# Covering a helical groove and a strand edge on CorC

## The surface and the starting design

The target is the magnesium and cobalt efflux protein CorC, or possibly one domain of it. The binder covers two neighboring patches. One is a greasy groove between target helices, lined mostly with leucines. The other is an exposed strand surface, where hydrophobic side chains sit beside a rim of acidic ones. Nothing here was measured: the structures and the effects of every mutation are computed.

Target sequence: MHEESGPSWGMRGLRKWLGTAPETRDELLKLVQDSRRFLEPDTVAMLEGVLDLPATKVREVMTPRTSMISLQEDDELLDILHTLVESAHSRFPVFSSDQPDNVVGILLAKDLLPFLTEPNNKVDIRALMRQPLYVPESARSDQVLRMLKNTQTHIAVVIDEYGTTSGLVTLEDILEEIVGEIEDEHDKIDEEAEYIIPDNDPTTANTWLVQALTPIEHFNNLLDADFSDDEVETVGGLLLQEIGLVSDLQGQVIDLENWEFTIVEADARSIHLIRAVRK

The starting design is a 92-residue minibinder built from three helices. Helix 3 lies along the groove, helix 2 crosses the strands and the acidic rim, and helix 1 has little contact.

Starting sequence: SLLDPDFVKNADAAVKYGYKLVEDVFRDTDDPSLRARARFTLRQLERRARAIARAEDGEVDEEALDRLTQLVLRLYLLWQEAERQRRAARRR

Modelled complex:
């Protein structure tokens, strides 16, 4: 609500000419949305995200418990390493063995590194895990963002009114509410990645290691091949098409034209790494 | 220790340990699949370490260091599998 200053009728006209200040978040949000005529769409989206943070509860942006990738206090080292490597996450909630609804620690993948060189790789996860930051489900996302920034903490454990773990929230989860989709490490364009490398001894240069996700066009251009990409886009897809049945993939050898392909690494449904030999 | 968490911020140390792990894989197994995966992972480690070495202090982020950590852990798991194969071969 504006109060006119002084007795001048011109002040009322000037205030109307300048517009009326919003008095609620909803009014400000409306003004931001109406500004699409002269603001970039991404700018409008970020402004909307910032205005929404105080009204967004952490439970609305968290990873729910059923979707969490986590560890148990009594996990063995090799099982821990498999979880870390398969997920590619850097920080892991650790559940109590005695109270299975409670996260009692956070394990950082890098904190395992000093123990890999020891002759006896006995690791007590309880000794390595760090104290979690706990936040209630009802916490405002802007408050949690400030807390994570101020403590230089990337992750918080979300708890319900009974103290039971409801989920996990990261700095990235909250930032996504402002910026929209944030590229994770798996989606980043990685100019330093190498899809095809020589797998040869110095006397021959006819063998390569090829990531299955390598585009067929890239393989053709680099290795002077002529495989069609009309029906599939990747080298892995090309091999799956030739095999027909997705069964017992690892170790299979596929002859295609003047190439011999060996599946070096695969899981039950997909190929990951291939050896390609030009005959 | 070469594998102190602060030491991993040193990309050269991570690569040096990666070479050692690959040598250990090759010592412990003749499995072509395991050897190929180790060489491929080491190449990725070298490239990411080189990218970190070229960056200024303000450009190196924790995500890049976390990726280095993941590659070292992957090489370690490959060596553990090679060691398992070595033990199994000796029992035959």

In the groove, the binder's Leu73, Tyr76 and Leu77 packed around the target's Leu81. On the strands, the binder's Phe40 sat among the target's Ile197, Leu209, Gln211 and Leu273, with binder arginines reaching the acidic residues nearby. Each step below changed the best design so far, called the parent. A variant replaced the parent only if it was predicted to bind better.

## Arg37 and the strand edge

The first step put glutamate in place of Arg37, arginine in place of Gln70, glutamate in place of Arg74 and methionine in place of Leu77. One would have expected this variant to bind far more weakly than the parent, which stayed. The parent's Arg37 packed on the target's Val264 and Glu265 and formed a salt bridge with Glu265; Glu37 kept no lasting contact. Arg70 still bonded to the target's backbone, and Met77 lost only Val85. The binder also shifted on the surface. Placing a negative charge near Glu265 probably hurt, though four mutations share the result.

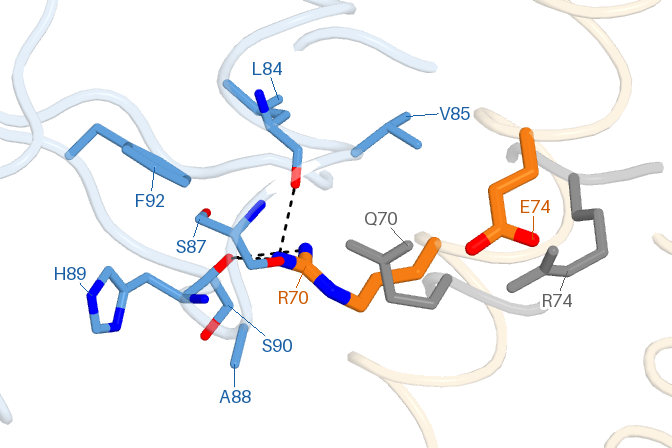
The arginine at 70 and glutamate at 74 (orange) over the original side chains (gray), near the target's Leu84, Val85 and His89 (blue). Only one of the repeated predictions is pictured each time, with dashes for its possible hydrogen bonds; the discussion ignores those that don't recur across predictions.

The next step combined histidine in place of Arg37, glutamine in place of Phe40, lysine in place of Arg47 and isoleucine in place of Glu62. Summed up in a word, the predicted effect was "worse", and by a large margin. Phe40 had packed on four target residues, while Gln40 only grazed Ile197. His37 and Ile62 held no lasting contact, and Lys47 lost the salt bridge to the target's Glu194. Losing an aromatic side chain from a hydrophobic patch is a likely contributor.

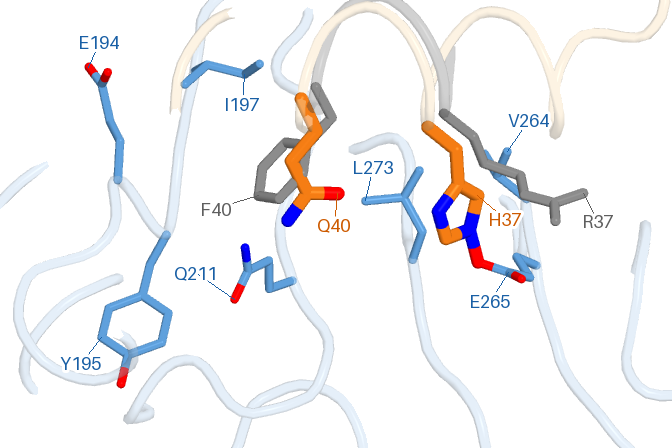
Glutamine at 40 and histidine at 37, near the target's Ile197, Gln211, Val264 and Glu265.

Then came asparagine in place of Arg37 with glutamate in place of Gln80. This pair vs. the parent: predicted equivalent, so the parent stayed. Asn37 gave up Glu265 but hydrogen-bonded to the target's backbone at Pro202 and Ala205 as the binder settled differently. Glu80 still packed on the target's Leu78. The new polar contacts may have offset the lost salt bridge, which suggests that bridge is replaceable.

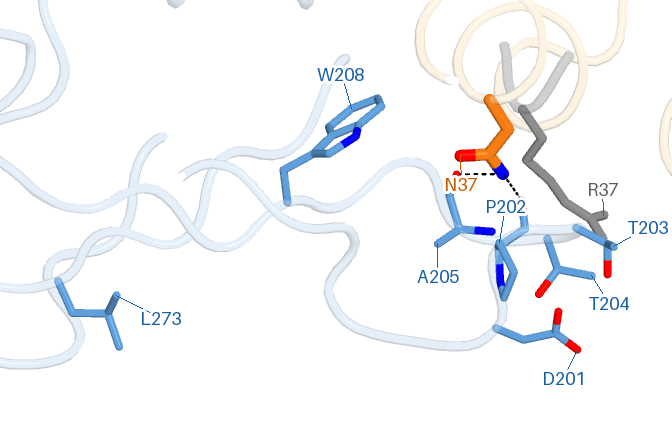
Asparagine at 37, near the target's Pro202, Ala205 and Leu273.

## The aromatic anchors and the polar rim

This step placed histidine at Leu3, leucine at Tyr17, tyrosine at Phe40 and leucine at Tyr76. The combination would be expected to bind far more weakly than the parent. The modelling gave no placement reliable enough to read new contacts from. In the parent, Phe40 filled the strand patch, Tyr17 packed on the target's Thr117, and Tyr76 packed on Leu81 and Leu116 while hydrogen-bonding to Asn121. With several contact residues altered at once, the cause can't be assigned.

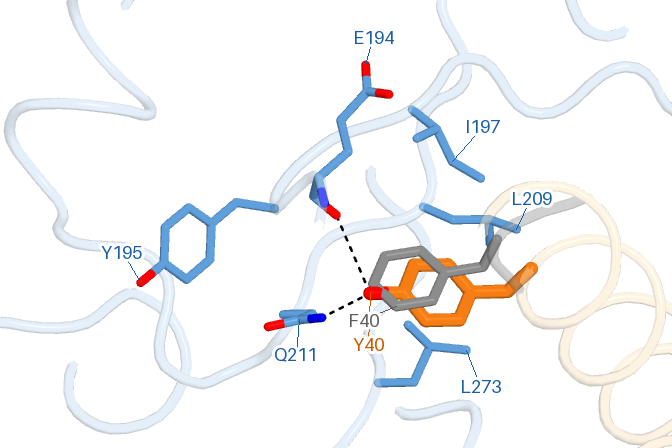
Tyrosine at 40, near the target's Ile197, Leu209, Gln211 and Leu273.

Four more mutations followed: leucine in place of Ala51, serine in place of Glu62, aspartate in place of Glu63 and proline in place of Thr69. If one word had to do, the prediction was "worse", plainly but not drastically. Ser62 lost the salt bridge to the target's Arg91 and the hydrogen bond to His154, and Asp63 lost the bridge to Lys188. Pro69 kept Thr69's packing on the target's Ala109, Lys110 and Leu113. Proline fits poorly within a helix, so strain there may have added to the lost charge pairs.

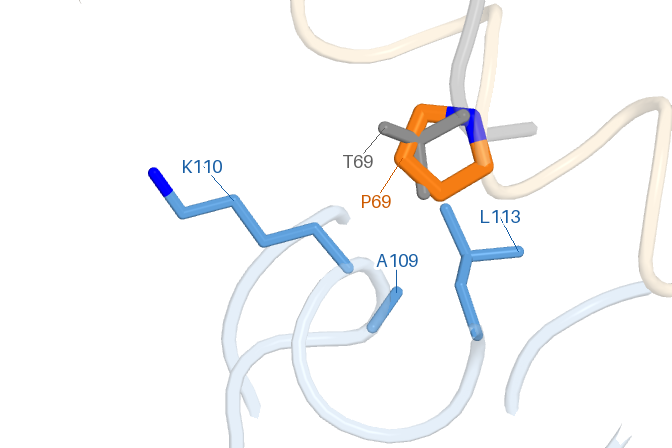
Proline at 69, near the target's Ala109, Lys110 and Leu113.

Arginine in place of Glu23 and glutamate in place of Leu65 were tried together. The double mutant vs. the parent: equivalent, by prediction. Position 23 touched nothing before or after. Glu65 formed a new salt bridge with the target's Lys110, but the one between the binder's Arg47 and the target's Glu194 disappeared. Gains and losses at the rim may simply have balanced.

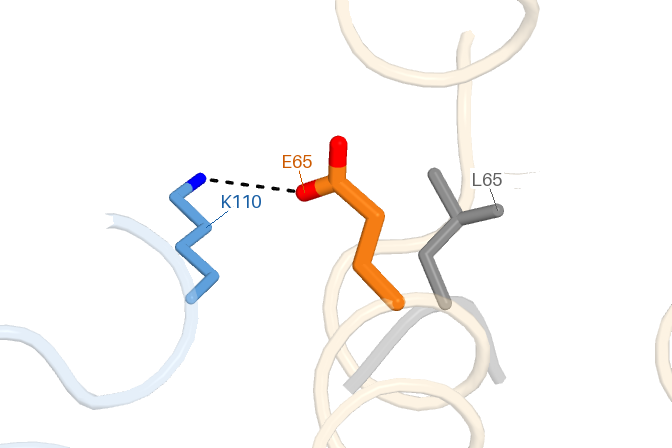
Glutamate at 65, near the target's Lys110.

A smaller combination paired glutamate in place of Ala36 with leucine in place of Tyr76. The variant would be expected to bind much more weakly than the parent. No trustworthy placement emerged, so only the old contacts can be read: Ala36 packed on the target's Leu209, and Tyr76 had its packing and hydrogen bond in the groove. A larger, charged side chain against Leu209 is a plausible problem, but the loss of Tyr76 can't be separated from it.

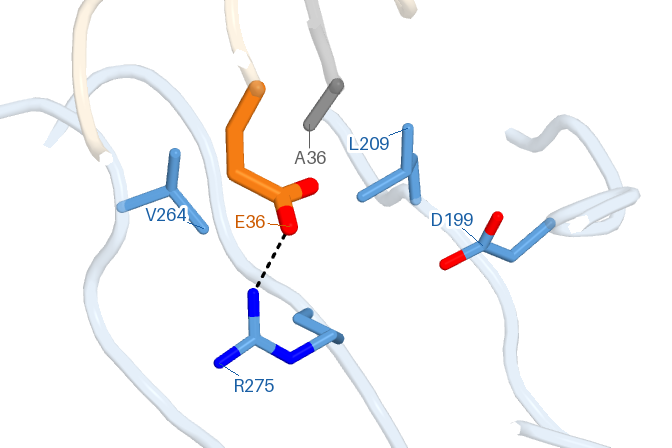
Glutamate at 36, near the target's Asp199, Leu209 and Arg275.

The following step changed Ser33 to phenylalanine, Arg37 to tyrosine, and both Arg43 and Arg67 to methionine. The word for it would again be "worse", with a large predicted drop. Phe33 packed on the target's Pro198, Asp199 and Asn200, and Tyr37 on Pro198, but the salt bridges from Arg37 to Glu265 and from Arg43 to Glu194 were gone. The binder shifted too. Trading positive charge for bulk probably suits this acidic rim badly.

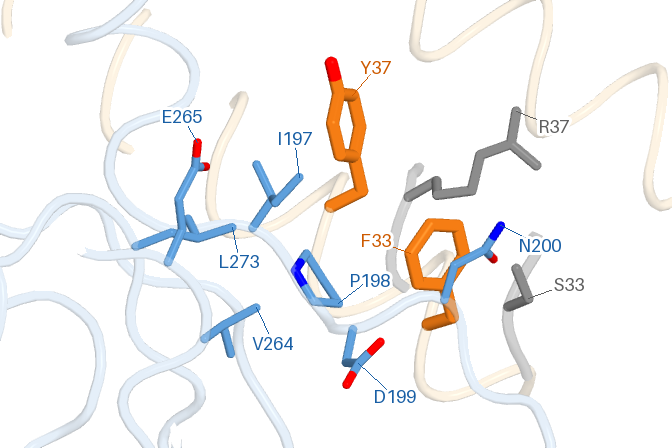
Phenylalanine at 33 and tyrosine at 37, near the target's Pro198, Asp199, Val264 and Glu265.

## The strand patch and the leucine groove

Here tryptophan replaced Phe40, glycine replaced Ala49, isoleucine replaced Val72 and phenylalanine replaced Leu73. This variant vs. the parent: stronger, by prediction, and it became the new parent. Trp40 kept all of Phe40's contacts and added the target's Tyr195. Phe73 kept Leu81 and Leu84 and reached Ala109, Leu112, Leu113 and Leu116. Ile72 still packed on Leu113, and position 49 touched nothing. Larger aromatic side chains probably filled both patches better, though the four mutations weren't tested apart.

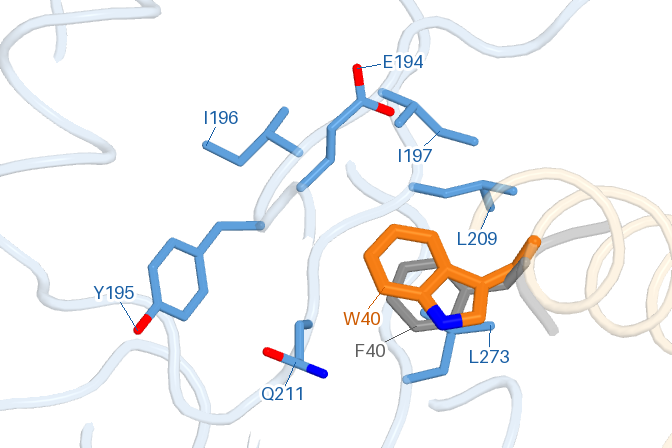
Tryptophan at 40, near the target's Tyr195, Ile197, Leu209 and Leu273.

From this parent, asparagine replaced Leu3, tyrosine replaced Arg47, asparagine replaced Thr69 and valine replaced Phe73. One would have expected far weaker binding than the parent's. Val73 kept Leu81 but lost most of Phe73's groove contacts, picking up only Val85. Asn3 lost the target's Leu113, and Tyr47 lost the salt bridge to Glu194, while Asn69 packed as Thr69 had. The smaller side chain at 73 likely left the groove underfilled.

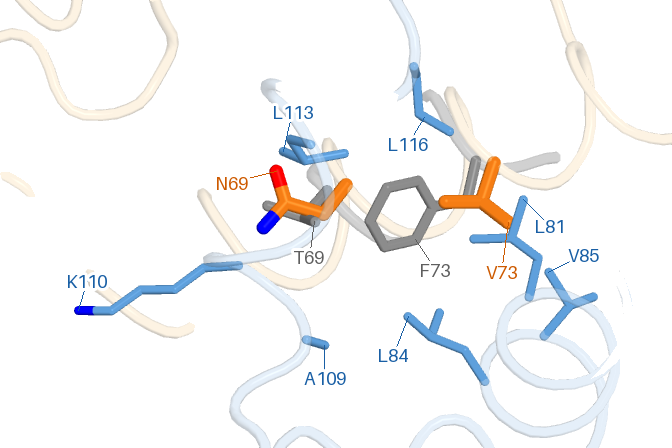
Valine at 73 and asparagine at 69, near the target's Leu81, Leu84, Lys110 and Leu113.

Next, arginine replaced Ser33 and asparagine replaced Phe73. In a word, the prediction was "worse", and heavily so. There was no reliable placement to inspect. In the parent, Ser33 only grazed the target's Val264, whereas Phe73 packed on six groove residues. A polar side chain suits that greasy setting poorly, which may explain much of the drop, although Arg33 was present too.

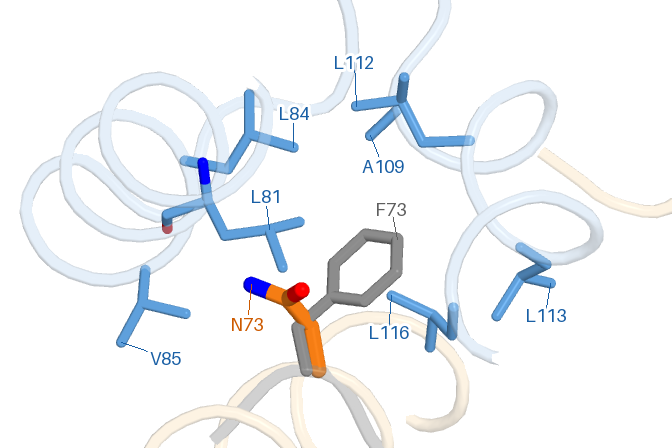
Asparagine at 73, laid onto the earlier design's pose, near the target's Leu81, Leu84, Leu113 and Leu116.

Alanine in place of Leu3, lysine in place of Arg37, isoleucine in place of Gln70 and glutamine in place of Leu77 came as a set. The set vs. the parent: far weaker, as predicted, again without a dependable placement. Leu77 had packed on the target's Leu81, His82 and Val85, and Leu3 on Leu113. Putting polar glutamine among those contacts is one likely cost; the shares of the other mutations are unknown.

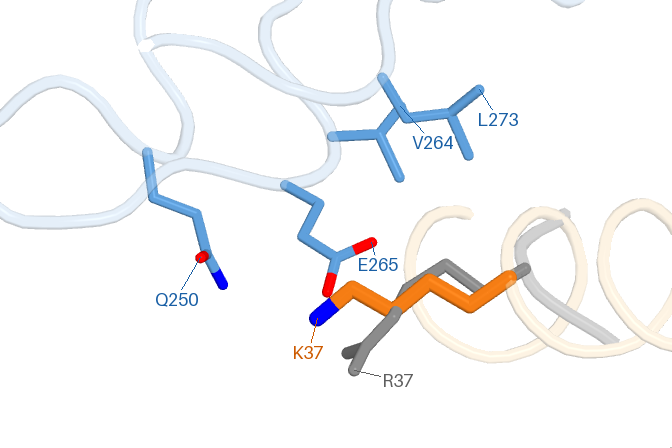
Lysine at 37, near the target's Gln250, Val264, Glu265 and Leu273.

Another set placed proline at Leu3, asparagine at Trp40, histidine at Tyr76 and glutamate at Gln80. This variant would be expected to bind far more weakly than the parent. Asn40 lost all five of Trp40's packing partners and only brushed a different part of the target, around Asn220 and Asp224, as the binder shifted. His76 kept Leu81 and Leu116 but lost the hydrogen bond to Asn121. Glu80 still packed on Leu78. The missing aromatic bulk at 40 probably mattered.

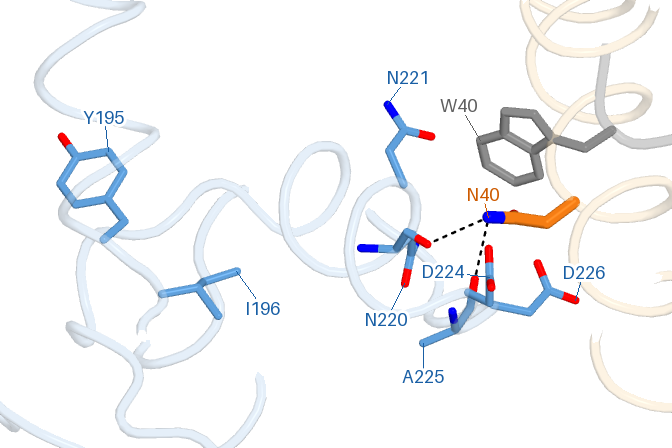
Asparagine at 40, near the target's Tyr195, Asn220, Asn221 and Asp224.

## The acidic rim and the end of the groove

Leucine in place of Gln44 was paired with asparagine in place of Arg47. If I had to choose a word for the predicted effect, it'd be "neutral", and the parent stayed. Neither new side chain kept a lasting contact, although Arg47 had formed a salt bridge with the target's Glu194. Other contacts, including the salt bridge from the binder's Arg43 to Glu194, may have made that loss affordable.

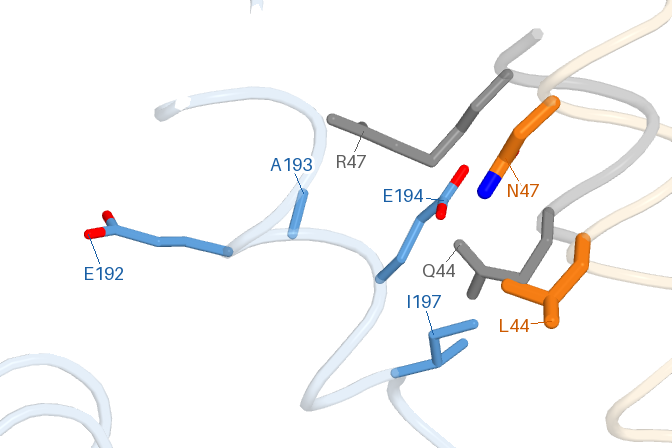
Leucine at 44 and asparagine at 47, near the target's Glu192, Ala193 and Glu194.

Arginine in place of Pro5 then went in with serine in place of Ala36. The pair vs. the parent: equivalent, on prediction. Ser36 still packed on the target's Leu209 and added hydrogen bonds to Asp199 and Arg275, while Arg5 only grazed the target. The binder's Arg37 lost its salt bridge to Glu265, which may have cancelled the gain.

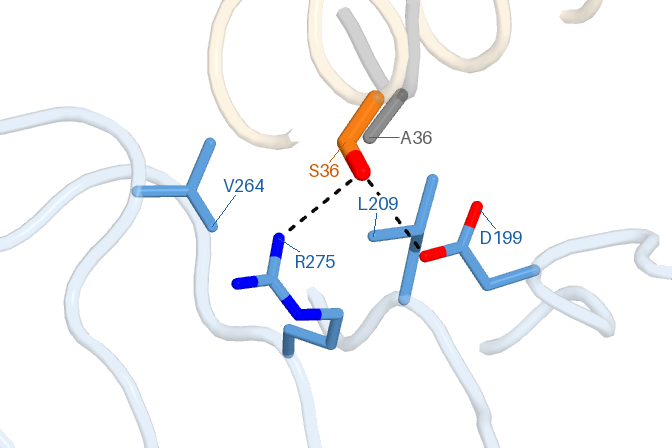
Serine at 36, near the target's Asp199, Leu209 and Arg275.

Glycine in place of Ala11 and leucine in place of Gln70 made up the next step. This variant would be expected to bind more tightly than the parent, and it took over as parent. Gln70 had hydrogen-bonded to the target's backbone at His89; Leu70 instead packed on Leu84 and Ala88. Position 11 touched nothing either way. A hydrophobic side chain probably suits this end of the groove, though the glycine's effect wasn't isolated.

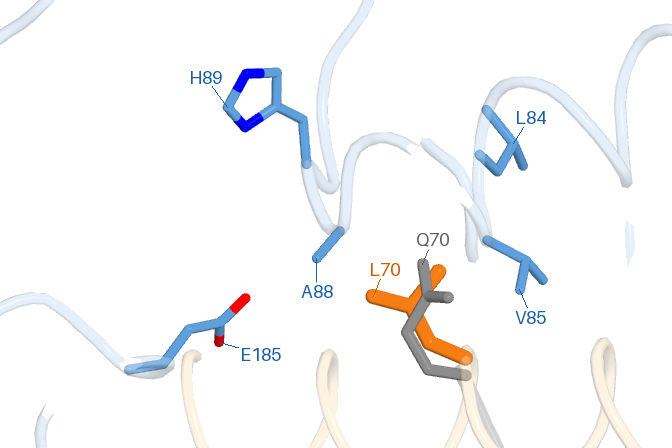
Leucine at 70, near the target's Leu84, Ala88 and His89.

In the next step, histidine replaced Arg43 and asparagine replaced Asp61. The word here would be "neutral", again as a prediction, so the parent stayed. His43 kept the target's Ile197 but lost the salt bridge to Glu194. The binder's Arg48 picked up a bridge to Glu194, which may have compensated. Position 61 had no contact before or after.

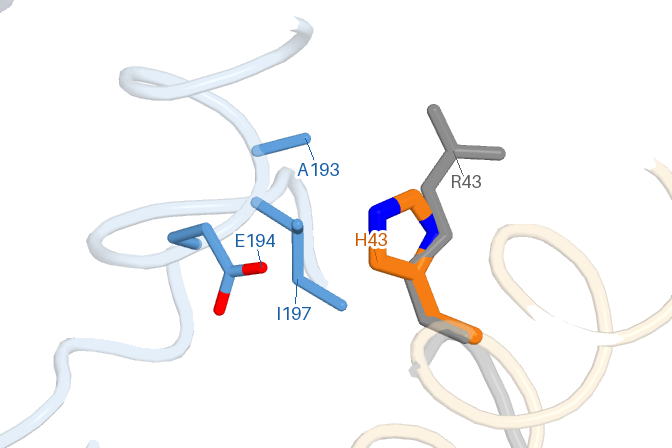
Histidine at 43, near the target's Ala193, Glu194 and Ile197.

The best design overall was therefore the parent carrying Gly11, Trp40, Gly49, Leu70, Ile72 and Phe73. It was predicted to bind far better than the starting design.

Final sequence: SLLDPDFVKNGDAAVKYGYKLVEDVFRDTDDPSLRARARWTLRQLERRGRAIARAEDGEVDEEALDRLTLLIFRLYLLWQEAERQRRAARRR

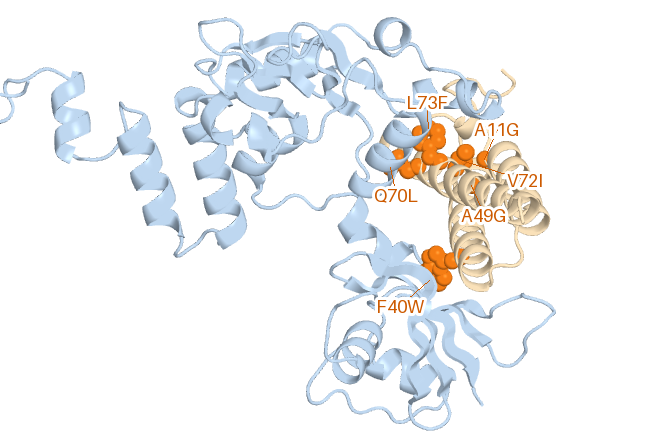
The whole final complex, with the target in pale blue, the binder in pale orange and the side chains that differ from the start as orange spheres.

## What this target wants from a binder

The predictions favor two hydrophobic anchors. Position 40 wants a large aromatic side chain against the target's Ile197, Leu209 and Leu273: tryptophan appeared in a gain, while glutamine, asparagine and even tyrosine appeared only in large losses. Position 73 wants phenylalanine in the leucine groove; valine and asparagine there both came with large losses. Leucine looks good at 70, while Tyr76 and Leu77 are best kept, since every set that changed them fared far worse. All these lessons come from combined mutations, so they're strong hints rather than proof.

Position 36 should stay small: serine was tolerated, while glutamate came with a large loss. Around the acidic rim, positive charge helps as a group, but single arginines look replaceable. Asparagine at 37 or 47 and histidine at 43 each appeared in a neutral pair. What to avoid is negative charge facing Glu265, polar side chains in the two hydrophobic patches, and stripping several rim or groove contacts at once.